The target is an HTH marR-type domain-containing protein: MVCFGVYSASHAFTQAYRRVLAPWKLTYPQYLVIVALGEQEPRSVKELGEELFLDSGTLSPLIRRLEARGVVSRSRSPHDERVVEVALTDDGRALRSELSVVGAEIARCTGLTEEKARMLLDVVHDLNRVMRTTDEAIAS

The starting antibody Fv, numbered sequentially along each chain, is: VH: EVQLLESGGGLVQPGGSLRLSCAASGFRVEYFLMGWVRQAPGKGLEWVSSISLDGDSTYYADSVKGRFTISRDNSKNTLYLQMNSLRAEDTAVYYCAKVGDDFYTFEFRYWGQGTLVTVSS VL: DIQMTQSPSSLSASVGDRVTITCRASQYIYSSLNWYQQKPGKAPKLLIYSAYRLRSGVPSRFSGSGSGTDFTLTISSLQPEDFATYYCQQDKSSVLTFGQGTKVEIK

Co-folded model of the target and the binder:
């Protein structure tokens, strides 16, 4: 039941993040956007979607909600008005700093040791790489 | 913003001891895997030691095992490398490094500027 | 320990060239391979993680491929700022190892 195991583990992680992120009222995808922008900003919506494996239909409403909270700002690229760029606000950077504890809390909740996490990550990343390449070959 | 500032490098004689410090800002050292990577003059990168998110787990390259000790002081938000029984081949720039900001990432995304250790008589 | 062997140890290339650097692991490491760029007097910078994932802010001319034991870093069209030394590094084990490095020089 490998496929079901991955599916159910994904749901378990989502539930863990829901509990850990509750004090900030953030969803896991919102958290991921804030973390990505904390590493580098500004970023286009396309760049964020590619990094996070999220399409624009999922990402645009999510970013709009973050903007409404004052966490991010959006602007159009001066070089291409069709490109929307996203950046953290000062409040967003402060929130990002508060969120640094989240990873440790998730590790505590899941009981994953470093060695088990490395094994899991190895397999999952390789699987994602292969499956995404296969999907592209089929679609062409 | 993540910053790592190494200090404590200098000239030391063979057989001597030195303690390197890495002052962290923008994150708490107890929440992330951190490590030391060194580079001898004109040579490549060599991983030296890591301390895991698990708290008690430390790892060392064979070349430094038994001589070097990695530790952290959470109250000072600082990572340390205690280096004993130093040898000429330990001469290098020592970098402090940190992994990414998500749950159990293992690639070194943030690096200090390094501190030079010279072991010479 | 897992040994990492890079080739070539150095290469000369012109701006616009396609550059390929390879890295071989002594053991099966799945996709647990990272690529770093280092310029003289500077700390290394992460370019690629998990064999194929581009770090944010890294130009799309950089790409990584491979799985298992054989890995490749490709620069599709070399730029002046790409002249540097490149290192692969495995993080499959808690005992980390780097390749010996590949110096990319201007022709």
């Amino acid at each position: 039941m490998v496929c079901f195991g991955v599916y159910s583990a994904s749901h378990a992680f989502t539930q863990a993040y829901r509990r850990v992120l509750a004090p900030w009222k953030l969803t896991y995808p919102q958290y991921l956007v804030i973390v990505a922008l904390g590493e580098q900003e500004p970023r286009s919506v396309k760049e964020l979607g590619e990094e996070l494996f999220l399409d624009s239909g999922t990402l645009s409403p999510l970013i709009r909600r973050l903007e409404a909270r004052g966490v991010v700002s959006r602007s159009r690229s001066p070089h291409d008005e069709r490109v929307v760029e996203v950046a953290l606000t000062d409040d967003g950077r402060a929130l990002r700093s508060e969120l640094s504890v989240v990873g440790a809390e998730i590790a505590r909740c899941t009981g994953l040791t470093e060695e088990k996490a490395r094994m899991l990550l190895d397999v999952v990343h390789d699987l994602n790489r292969v499956m995404r390449t296969t999907d592209e070959a089929i679609a062409s | 913003e993540v910053q790592l500032l190494e200090s404590g490098g200098g000239l030391v004689q063979p057989g001597g001891s030195l303690r390197l410090s890495c002052a962290a800002s923008g994150f708490r050292v107890e929440y992330f895997l951190m490590g030391w990577v060194r580079q001898a003059p004109g040579k490549g990168l060599e991983w030296v030691s890591s301390i895991s998110l698990d708290g008690d787990s430390t790892y060392y390259a064979d070349s430094v095992k038994g001589r070097f000790t990695i530790s952290r002081d959470n109250s000072k938000n600082t990572l340390y490398l205690q280096m004993n029984s130093l040898r000429a081949e330990d001469t290098a720039v020592y970098y402090c490094a940190k992994v990414g900001d998500d749950f159990y990432t293992f690639e070194f995304r943030y690096w200090g500027q390094g501190t030079l250790v010279t072991v010479s008589s | 320990d897992i040994q990492m062997t890079q080739s070539p140890s150095s290469l000369s290339a012109s701006v616009g060239d396609r550059v390929t650097i390879t890295c071989r692991a002594s053991q099966y490491i799945y996709s647990s391979l990272n690529w770093y760029q280092q310029k003289p007097g500077k700390a290394p910078k992460l370019l690629i993680y998990s064999a194929y994932r581009l770090r944010s802010g890294v130009p799309s001319r950089f790409s990584g491929s491979g799985s298992g034991t054989d890995f490749t870093l490709t620069i599709s069209s070399l730029q002046p700022e790409d002249f540097a030394t490149y290192y692969c590094q495995q993080d499959k084990s808690s005992v980390l190892t780097f390749g010996q490095g590949t110096k990319v020089e201007i022709k």

All structures and binding outcomes here come from computation, and none is measured.

Q: Would I regret ordering heavy p.Leu33Glu + heavy p.Asp54Gly + heavy p.Tyr104Pro in round 1?

A: Probably; predicted binding gets far worse. Heavy Tyr104 lies against target Ala107, Leu112 and Ala117 and hydrogen-bonds to the Leu112 backbone. Proline offers neither an aromatic ring nor a hydroxyl, making it a plausible culprit, but the variant cannot be placed reliably and the other mutations may contribute.

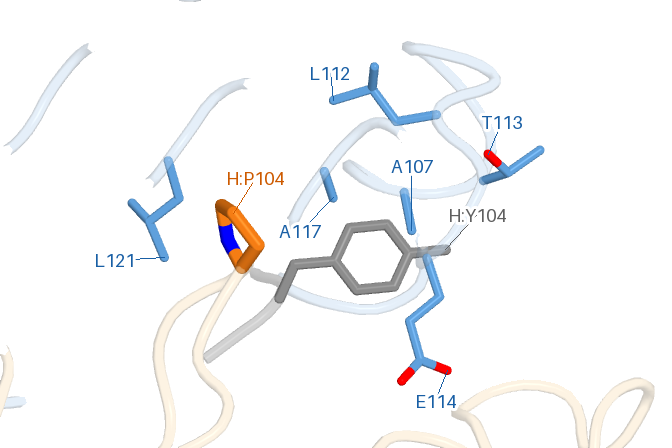
Heavy p.Tyr104Pro, with the old side chain gray, the new one orange, and target residues including Ala107, Leu112 and Ala117 blue. Throughout, dashed lines are the polar contacts of just the one model drawn; the text goes by what most predictions agree on, which may be fewer bonds.

Q: A quick check on round 2, heavy p.Leu33Arg + light p.Lys92Arg: gain, loss, or wash?

A: A large predicted loss. Light Lys92 rests against target Asp122, while heavy Leu33 grazes target Glu114 and Arg118. Arginine at heavy 33 might crowd or repel target Arg118, though there is no dependable structure to confirm it.

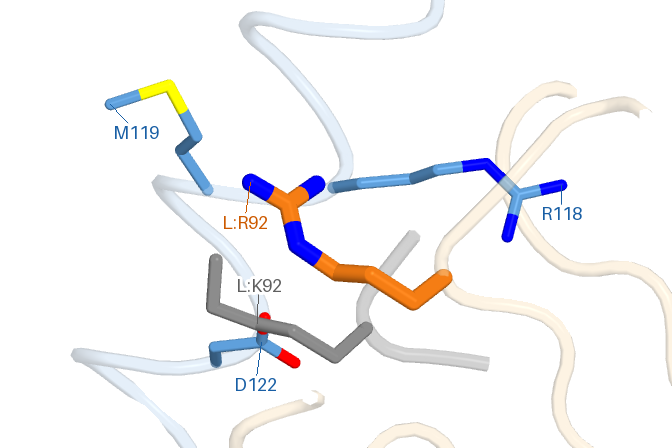
Light p.Lys92Arg beside target Arg118, Met119 and Asp122.

Q: In round 3, does heavy p.Asp102Phe + light p.Ser94Thr bind more tightly than the parent sequence, our best design so far?

A: Yes, it is predicted to, and it becomes the parent sequence. Heavy Asp102, in CDR-H3, hardly reaches the target, whereas phenylalanine settles against target Leu32, Val35, Ala36, Glu39 and Leu52. This mostly hydrophobic helical surface should suit a ring better than a charge. Light 94 stays peripheral, so the ring is the likelier cause, although it is not tested alone.

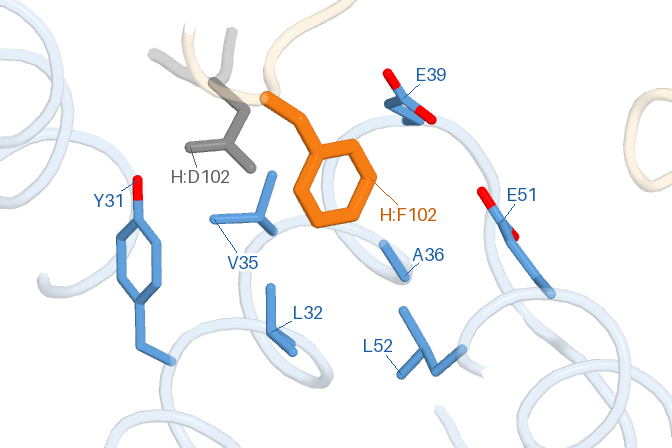
Heavy p.Asp102Phe with target Leu32, Val35, Ala36, Glu39 and Leu52.

Q: Does round 4, heavy p.Leu53Gly + light p.Ser32Gly + light p.Leu96Phe, compromise binding relative to the parent sequence?

A: Yes, severely, in the prediction. In the parent sequence, heavy Leu53 touches target Ala104, light Ser32 hydrogen-bonds to target Asp122, and light Leu96 skims target Arg118. The glycines remove side chains and may loosen their loops, but no trustworthy complex emerges to show what fails.

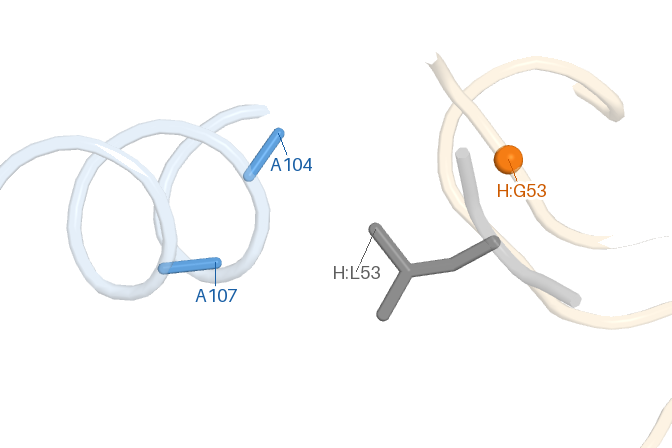
Heavy p.Leu53Gly near target Ala104 and Ala107.

Q: Is round 5, heavy p.Phe102Asp + light p.Tyr30Ser, something I'd regret ordering?

A: Probably; modelled binding gets worse. Aspartate at heavy 102 gives up the hydrophobic patch around target Val35. Light Ser30 adds hydrogen bonds to target Asp126 and the Asp122 backbone, but these apparently cannot make up for the ring.

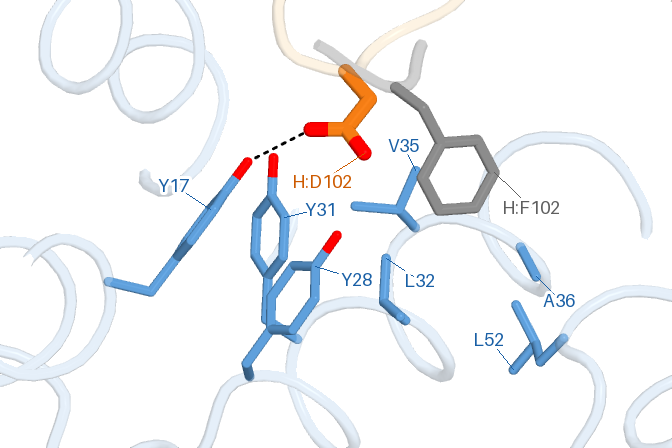
Heavy p.Phe102Asp with target Tyr31, Leu32, Val35 and Leu52.

Q: Round 6 is heavy p.Phe102Asp + heavy p.Tyr104Phe: gain, loss, or wash?

A: A large computed loss. Heavy Asp102 hydrogen-bonds to target Tyr31 but again vacates the patch. Heavy Phe104 keeps much of tyrosine's packing while losing its hydrogen bonds to the backbone of target Leu112 and Glu114. The steeper fall than in round 5 suggests that the hydroxyl matters, though light 30 also differs between these variants.

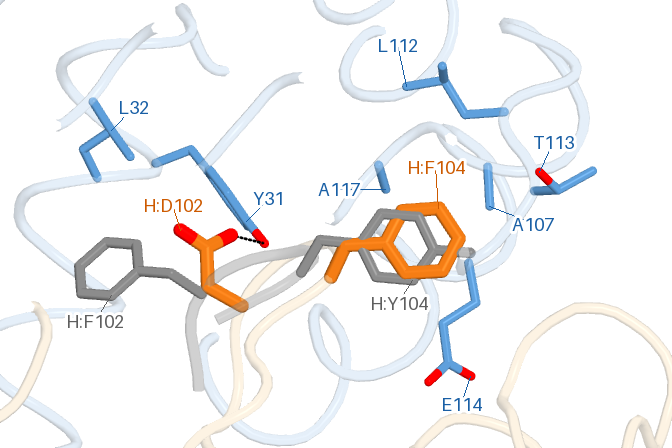
Heavy p.Phe102Asp + heavy p.Tyr104Phe with target Tyr31, Leu32, Leu112 and Glu114.

Q: Does round 7, light p.Ser56Leu + light p.Leu96Asp, hold the target more tightly than the parent sequence?

A: No; predicted binding is far weaker. Light Leu56 touches target Arg43 and Glu51 but loses serine's hydrogen bond to Arg43. Light Asp96 makes no salt bridge with nearby target Arg118, so its charge may go uncompensated. Elsewhere, heavy Asp101 loses its backbone hydrogen bond to target Glu39. These shifts only partly explain so large a drop.

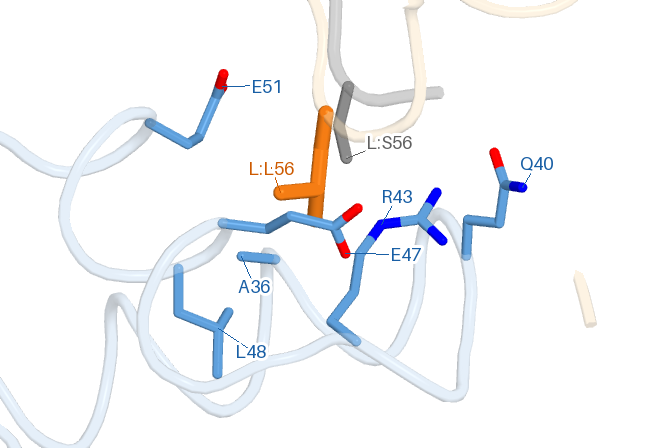
Light p.Ser56Leu near target Gln40, Arg43 and Glu51.

Q: Does light p.Tyr30Val + light p.Asp91Thr compromise binding in round 8?

A: No, it is a predicted improvement, and both mutations carry forward. Light Tyr30 simply leans on target Asp122; valine adds a backbone hydrogen bond to it and reaches target Val123 and Asp126. Light Ser31 and Ser32 also gain backbone bonds to that Asp122. Light Thr91 keeps the backbone bond to target Arg118 while shedding a negative charge. A better-seated CDR-L1, less repulsion from this acidic helix, or both could be responsible.

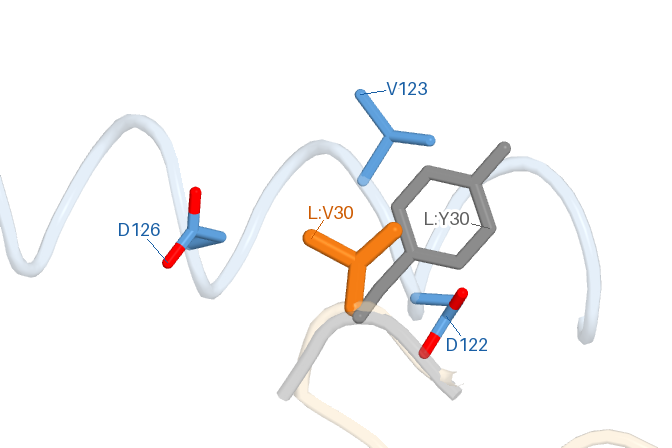
Light p.Tyr30Val with target Asp122, Val123 and Asp126.

Q: Would I regret ordering heavy p.Phe106Trp + light p.Tyr52Ser for round 9?

A: Not really; predicted binding is about the same, and the parent sequence stays. Heavy Trp106 retains phenylalanine's contact with target Ala117, Arg118 and Leu121 and hydrogen-bonds to Glu114. Light Ser52 loses tyrosine's hold on target His125 and Arg129. The effects may cancel, or both may be small.

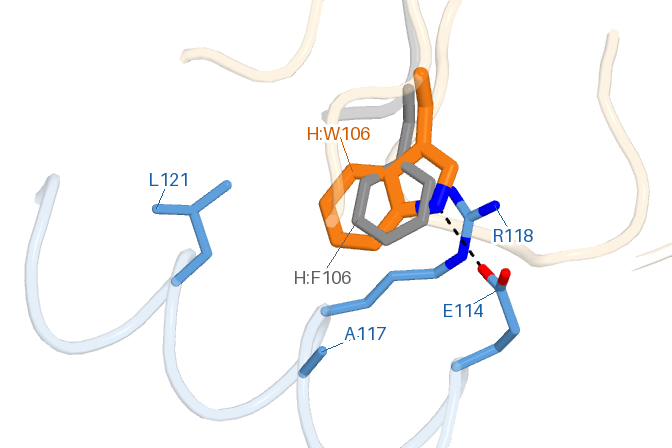
Heavy p.Phe106Trp with target Glu114, Ala117, Arg118 and Leu121.

Q: A quick check on round 10, heavy p.Asp101Glu + heavy p.Phe102Asn + light p.Ser93Trp: gain, loss, or wash?

A: A modelled loss. Heavy Glu101 preserves the salt bridge to target Arg96, but the small, polar heavy Asn102 only brushes target Leu32 and Val35. Light Trp93 also loses serine's backbone bond to target Arg118. Uncovering the hydrophobic patch seems costly even without a charge at heavy 102.

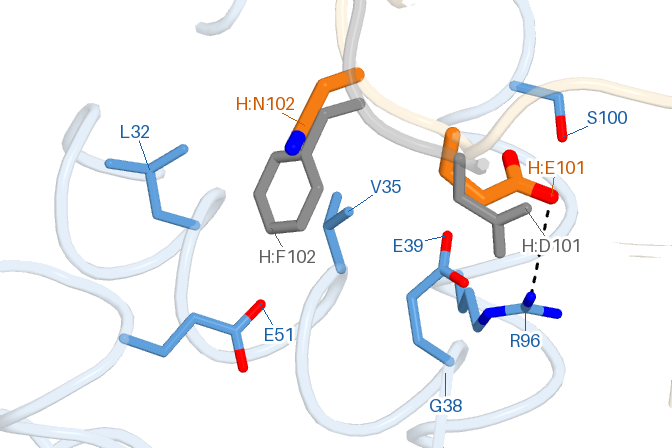
Heavy p.Asp101Glu + heavy p.Phe102Asn with target Leu32, Val35, Glu39 and Arg96.

Q: In round 11, does heavy p.Tyr59Pro + heavy p.Phe102Glu + light p.Arg53Tyr bind more tightly than the parent sequence?

A: No; binding is expected to be far weaker. Heavy Pro59 loses touch with target Glu114, and heavy Glu102 scarcely meets the hydrophobic patch. Light Tyr53 shifts to target His125, abandoning arginine's contact with target Phe53 and its bond to the Glu51 backbone. Any of these losses could contribute.

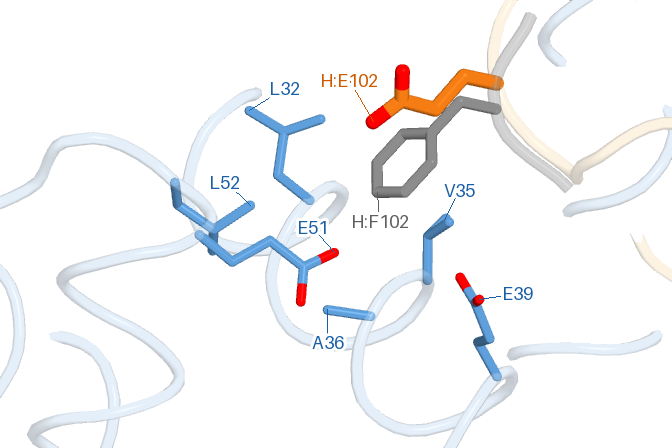
Heavy p.Phe102Glu with target Leu32, Val35, Glu39 and Leu52.

Q: Does round 12, heavy p.Phe103Pro + light p.Lys92Arg + light p.Thr94Ser, compromise binding?

A: No, computed binding improves, and this is the new parent sequence. Heavy Pro103 keeps contact with target Gly103 and trades target Ile106 and Ala107 for Tyr31; it may also stiffen CDR-H3. Light Arg92 retains the salt bridge to target Asp122 and reaches Met119, while light 94 returns to serine and remains marginal. The credit cannot be divided, but arginine's presence here points to heavy p.Leu33Arg as the likelier problem in round 2.

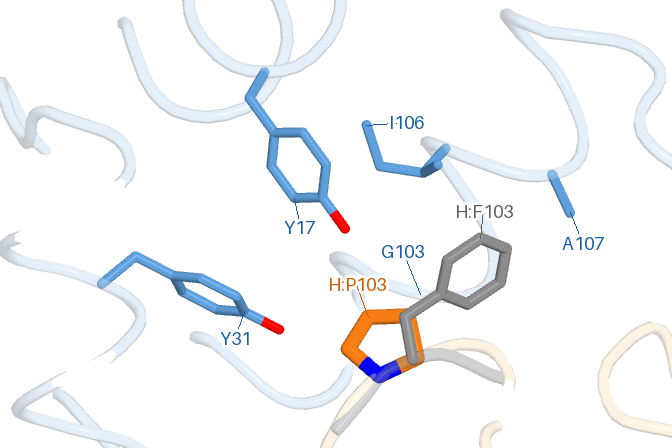
Heavy p.Phe103Pro with target Tyr31, Gly103, Ile106 and Ala107.

Q: Is round 13, heavy p.Leu53Met + heavy p.Tyr104Asn + light p.Ser31Arg, an order I'd regret?

A: Probably; predicted binding falls sharply. Heavy Asn104 still meets target Ala117 but loses Ala107 and Leu112, backbone bond included. Light Arg31 gains a salt bridge to target Asp126, yet sits near the like-charged target Arg129. Heavy Met53 adds contact with target Ala104, apparently too little to compensate.

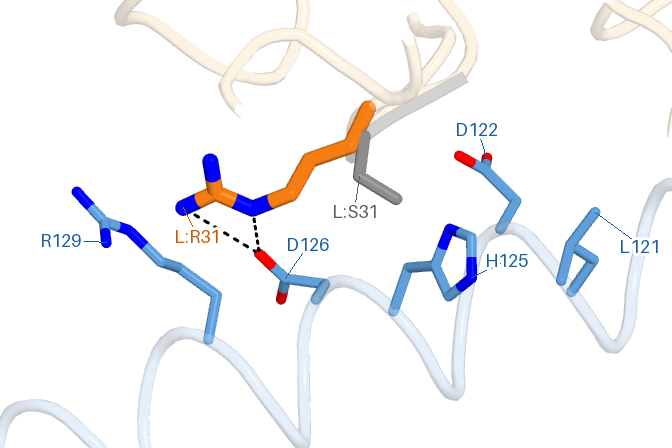
Light p.Ser31Arg with target Asp122, Asp126 and Arg129.

Q: Round 14 brings heavy p.Tyr31Asn + heavy p.Phe106Gln: gain, loss, or wash?

A: A large predicted loss. Heavy 31 exchanges target Ser100 and Val101 for Ala104. Heavy Gln106 hydrogen-bonds to target Glu114, as tryptophan does in round 9, but no longer covers Ala117, Arg118 and Leu121. That comparison suggests that aromatic packing matters more here than the hydrogen bond.

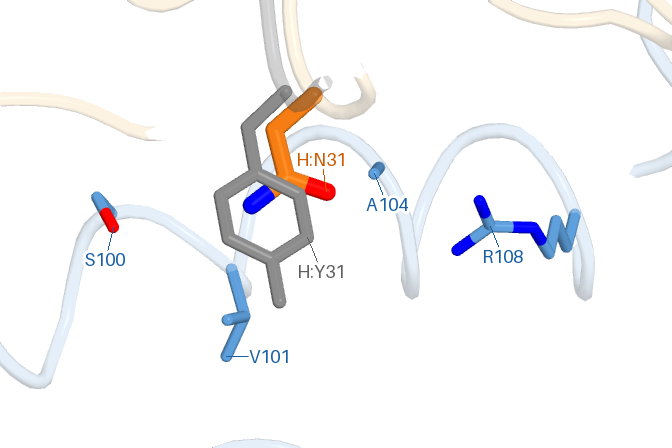
Heavy p.Tyr31Asn near target Ser100, Val101 and Ala104.

Q: Does heavy p.Tyr104Gly + heavy p.Phe106Glu bind more tightly than the parent sequence in round 15?

A: No; modelled binding is far weaker. The original rings together cover target Ala107, Leu112, Ala117 and Leu121. Glycine has no side chain to do so, and glutamate would bring negative charge near target Glu114. With no reliable placement of the variant, this remains inference.

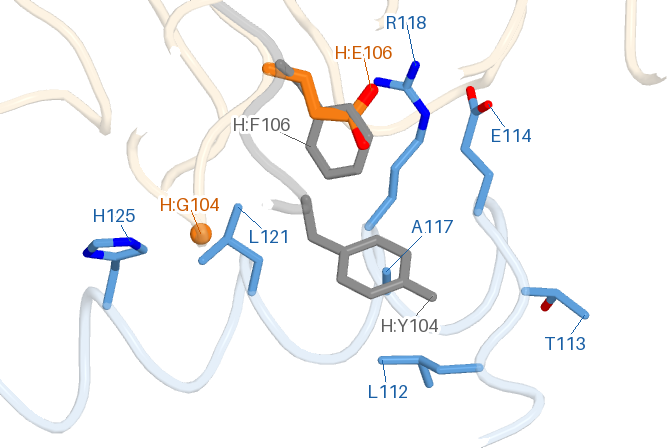
Heavy p.Tyr104Gly + heavy p.Phe106Glu laid onto the parent sequence's pose, with target Leu112, Glu114, Ala117 and Leu121.

Q: Does round 16, heavy p.Ser52Thr + light p.Ile29Leu, compromise binding?

A: No, it is predicted to roughly match the parent sequence, which is kept. Before and after, heavy 52 only skims target Glu114, and light 29 only skims target Asp122. Conservative changes at such marginal contacts plausibly matter little.

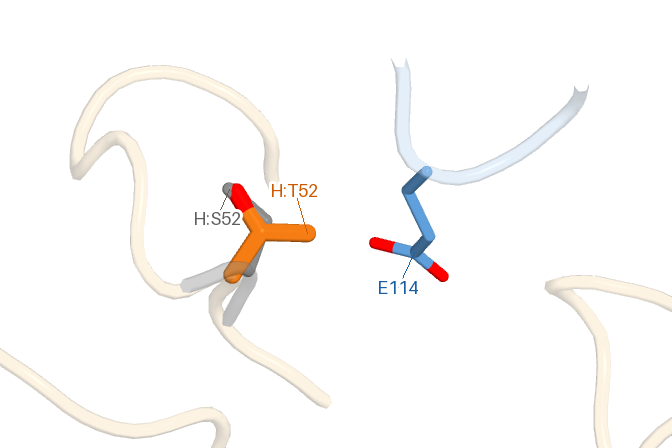
Heavy p.Ser52Thr beside target Glu114.

Q: Would I regret ordering heavy p.Phe102Leu + light p.Val30Tyr in round 17?

A: Probably; computed binding gets worse. Heavy Leu102 touches target Tyr31, Leu32 and Val35 but misses Ala36, Glu39 and Leu52, so hydrophobicity without the ring's reach may not suffice. Light Tyr30 also loses valine's backbone bond to target Asp122, and may share the blame.

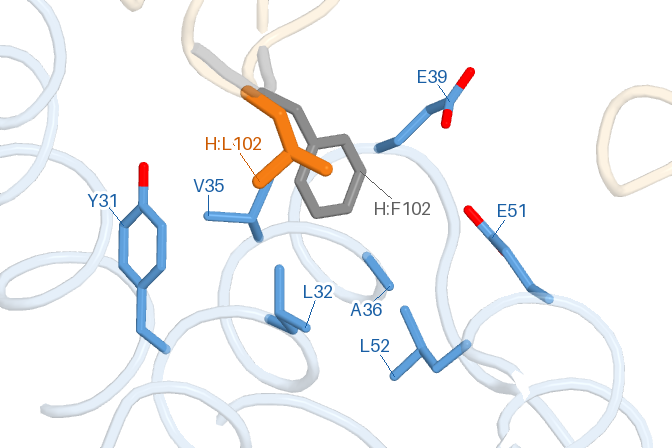
Heavy p.Phe102Leu with target Tyr31, Leu32, Val35, Ala36 and Leu52.

The best design overall comes from round 12 and is predicted to bind far better than the start. It carries heavy p.Asp102Phe + heavy p.Phe103Pro + light p.Tyr30Val + light p.Asp91Thr + light p.Lys92Arg.

Its sequence is: VH: EVQLLESGGGLVQPGGSLRLSCAASGFRVEYFLMGWVRQAPGKGLEWVSSISLDGDSTYYADSVKGRFTISRDNSKNTLYLQMNSLRAEDTAVYYCAKVGDFPYTFEFRYWGQGTLVTVSS VL: DIQMTQSPSSLSASVGDRVTITCRASQYIVSSLNWYQQKPGKAPKLLIYSAYRLRSGVPSRFSGSGSGTDFTLTISSLQPEDFATYYCQQTRSSVLTFGQGTKVEIK

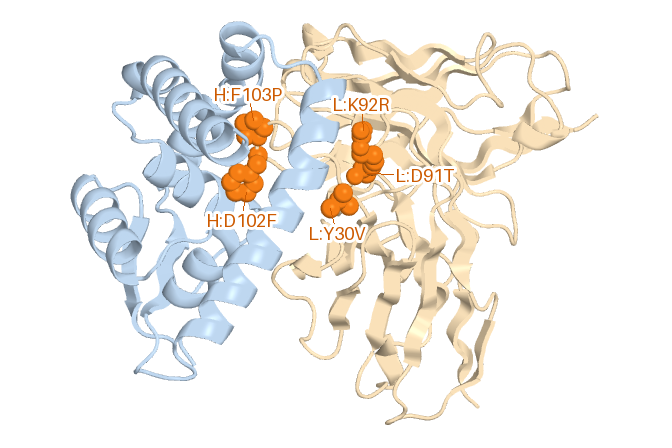
The whole final complex, with the target pale blue, the binder pale orange, and side chains that differ from the start as orange spheres.

So what does this target want? The predictions favor an aromatic CDR-H3: phenylalanine at heavy 102 for the patch around target Val35, tyrosine at heavy 104 to cover target Leu112 and bond to its backbone, and phenylalanine or perhaps tryptophan at heavy 106 over target Ala117 and Leu121. Proline fits at heavy 103, while heavy Asp101 and Arg109 form salt bridges with target Arg96 and Glu39, respectively.

On the light chain, they favor compact residues at 30 to 32 that hydrogen-bond to target Asp122, a neutral threonine at 91, and a positive side chain at 92. They disfavor variants with polar or smaller replacements for the rings at heavy 102, 104 and 106, or with new charges at heavy 33 or light 96. Since every mutation is tried in company, each of these preferences is an inference.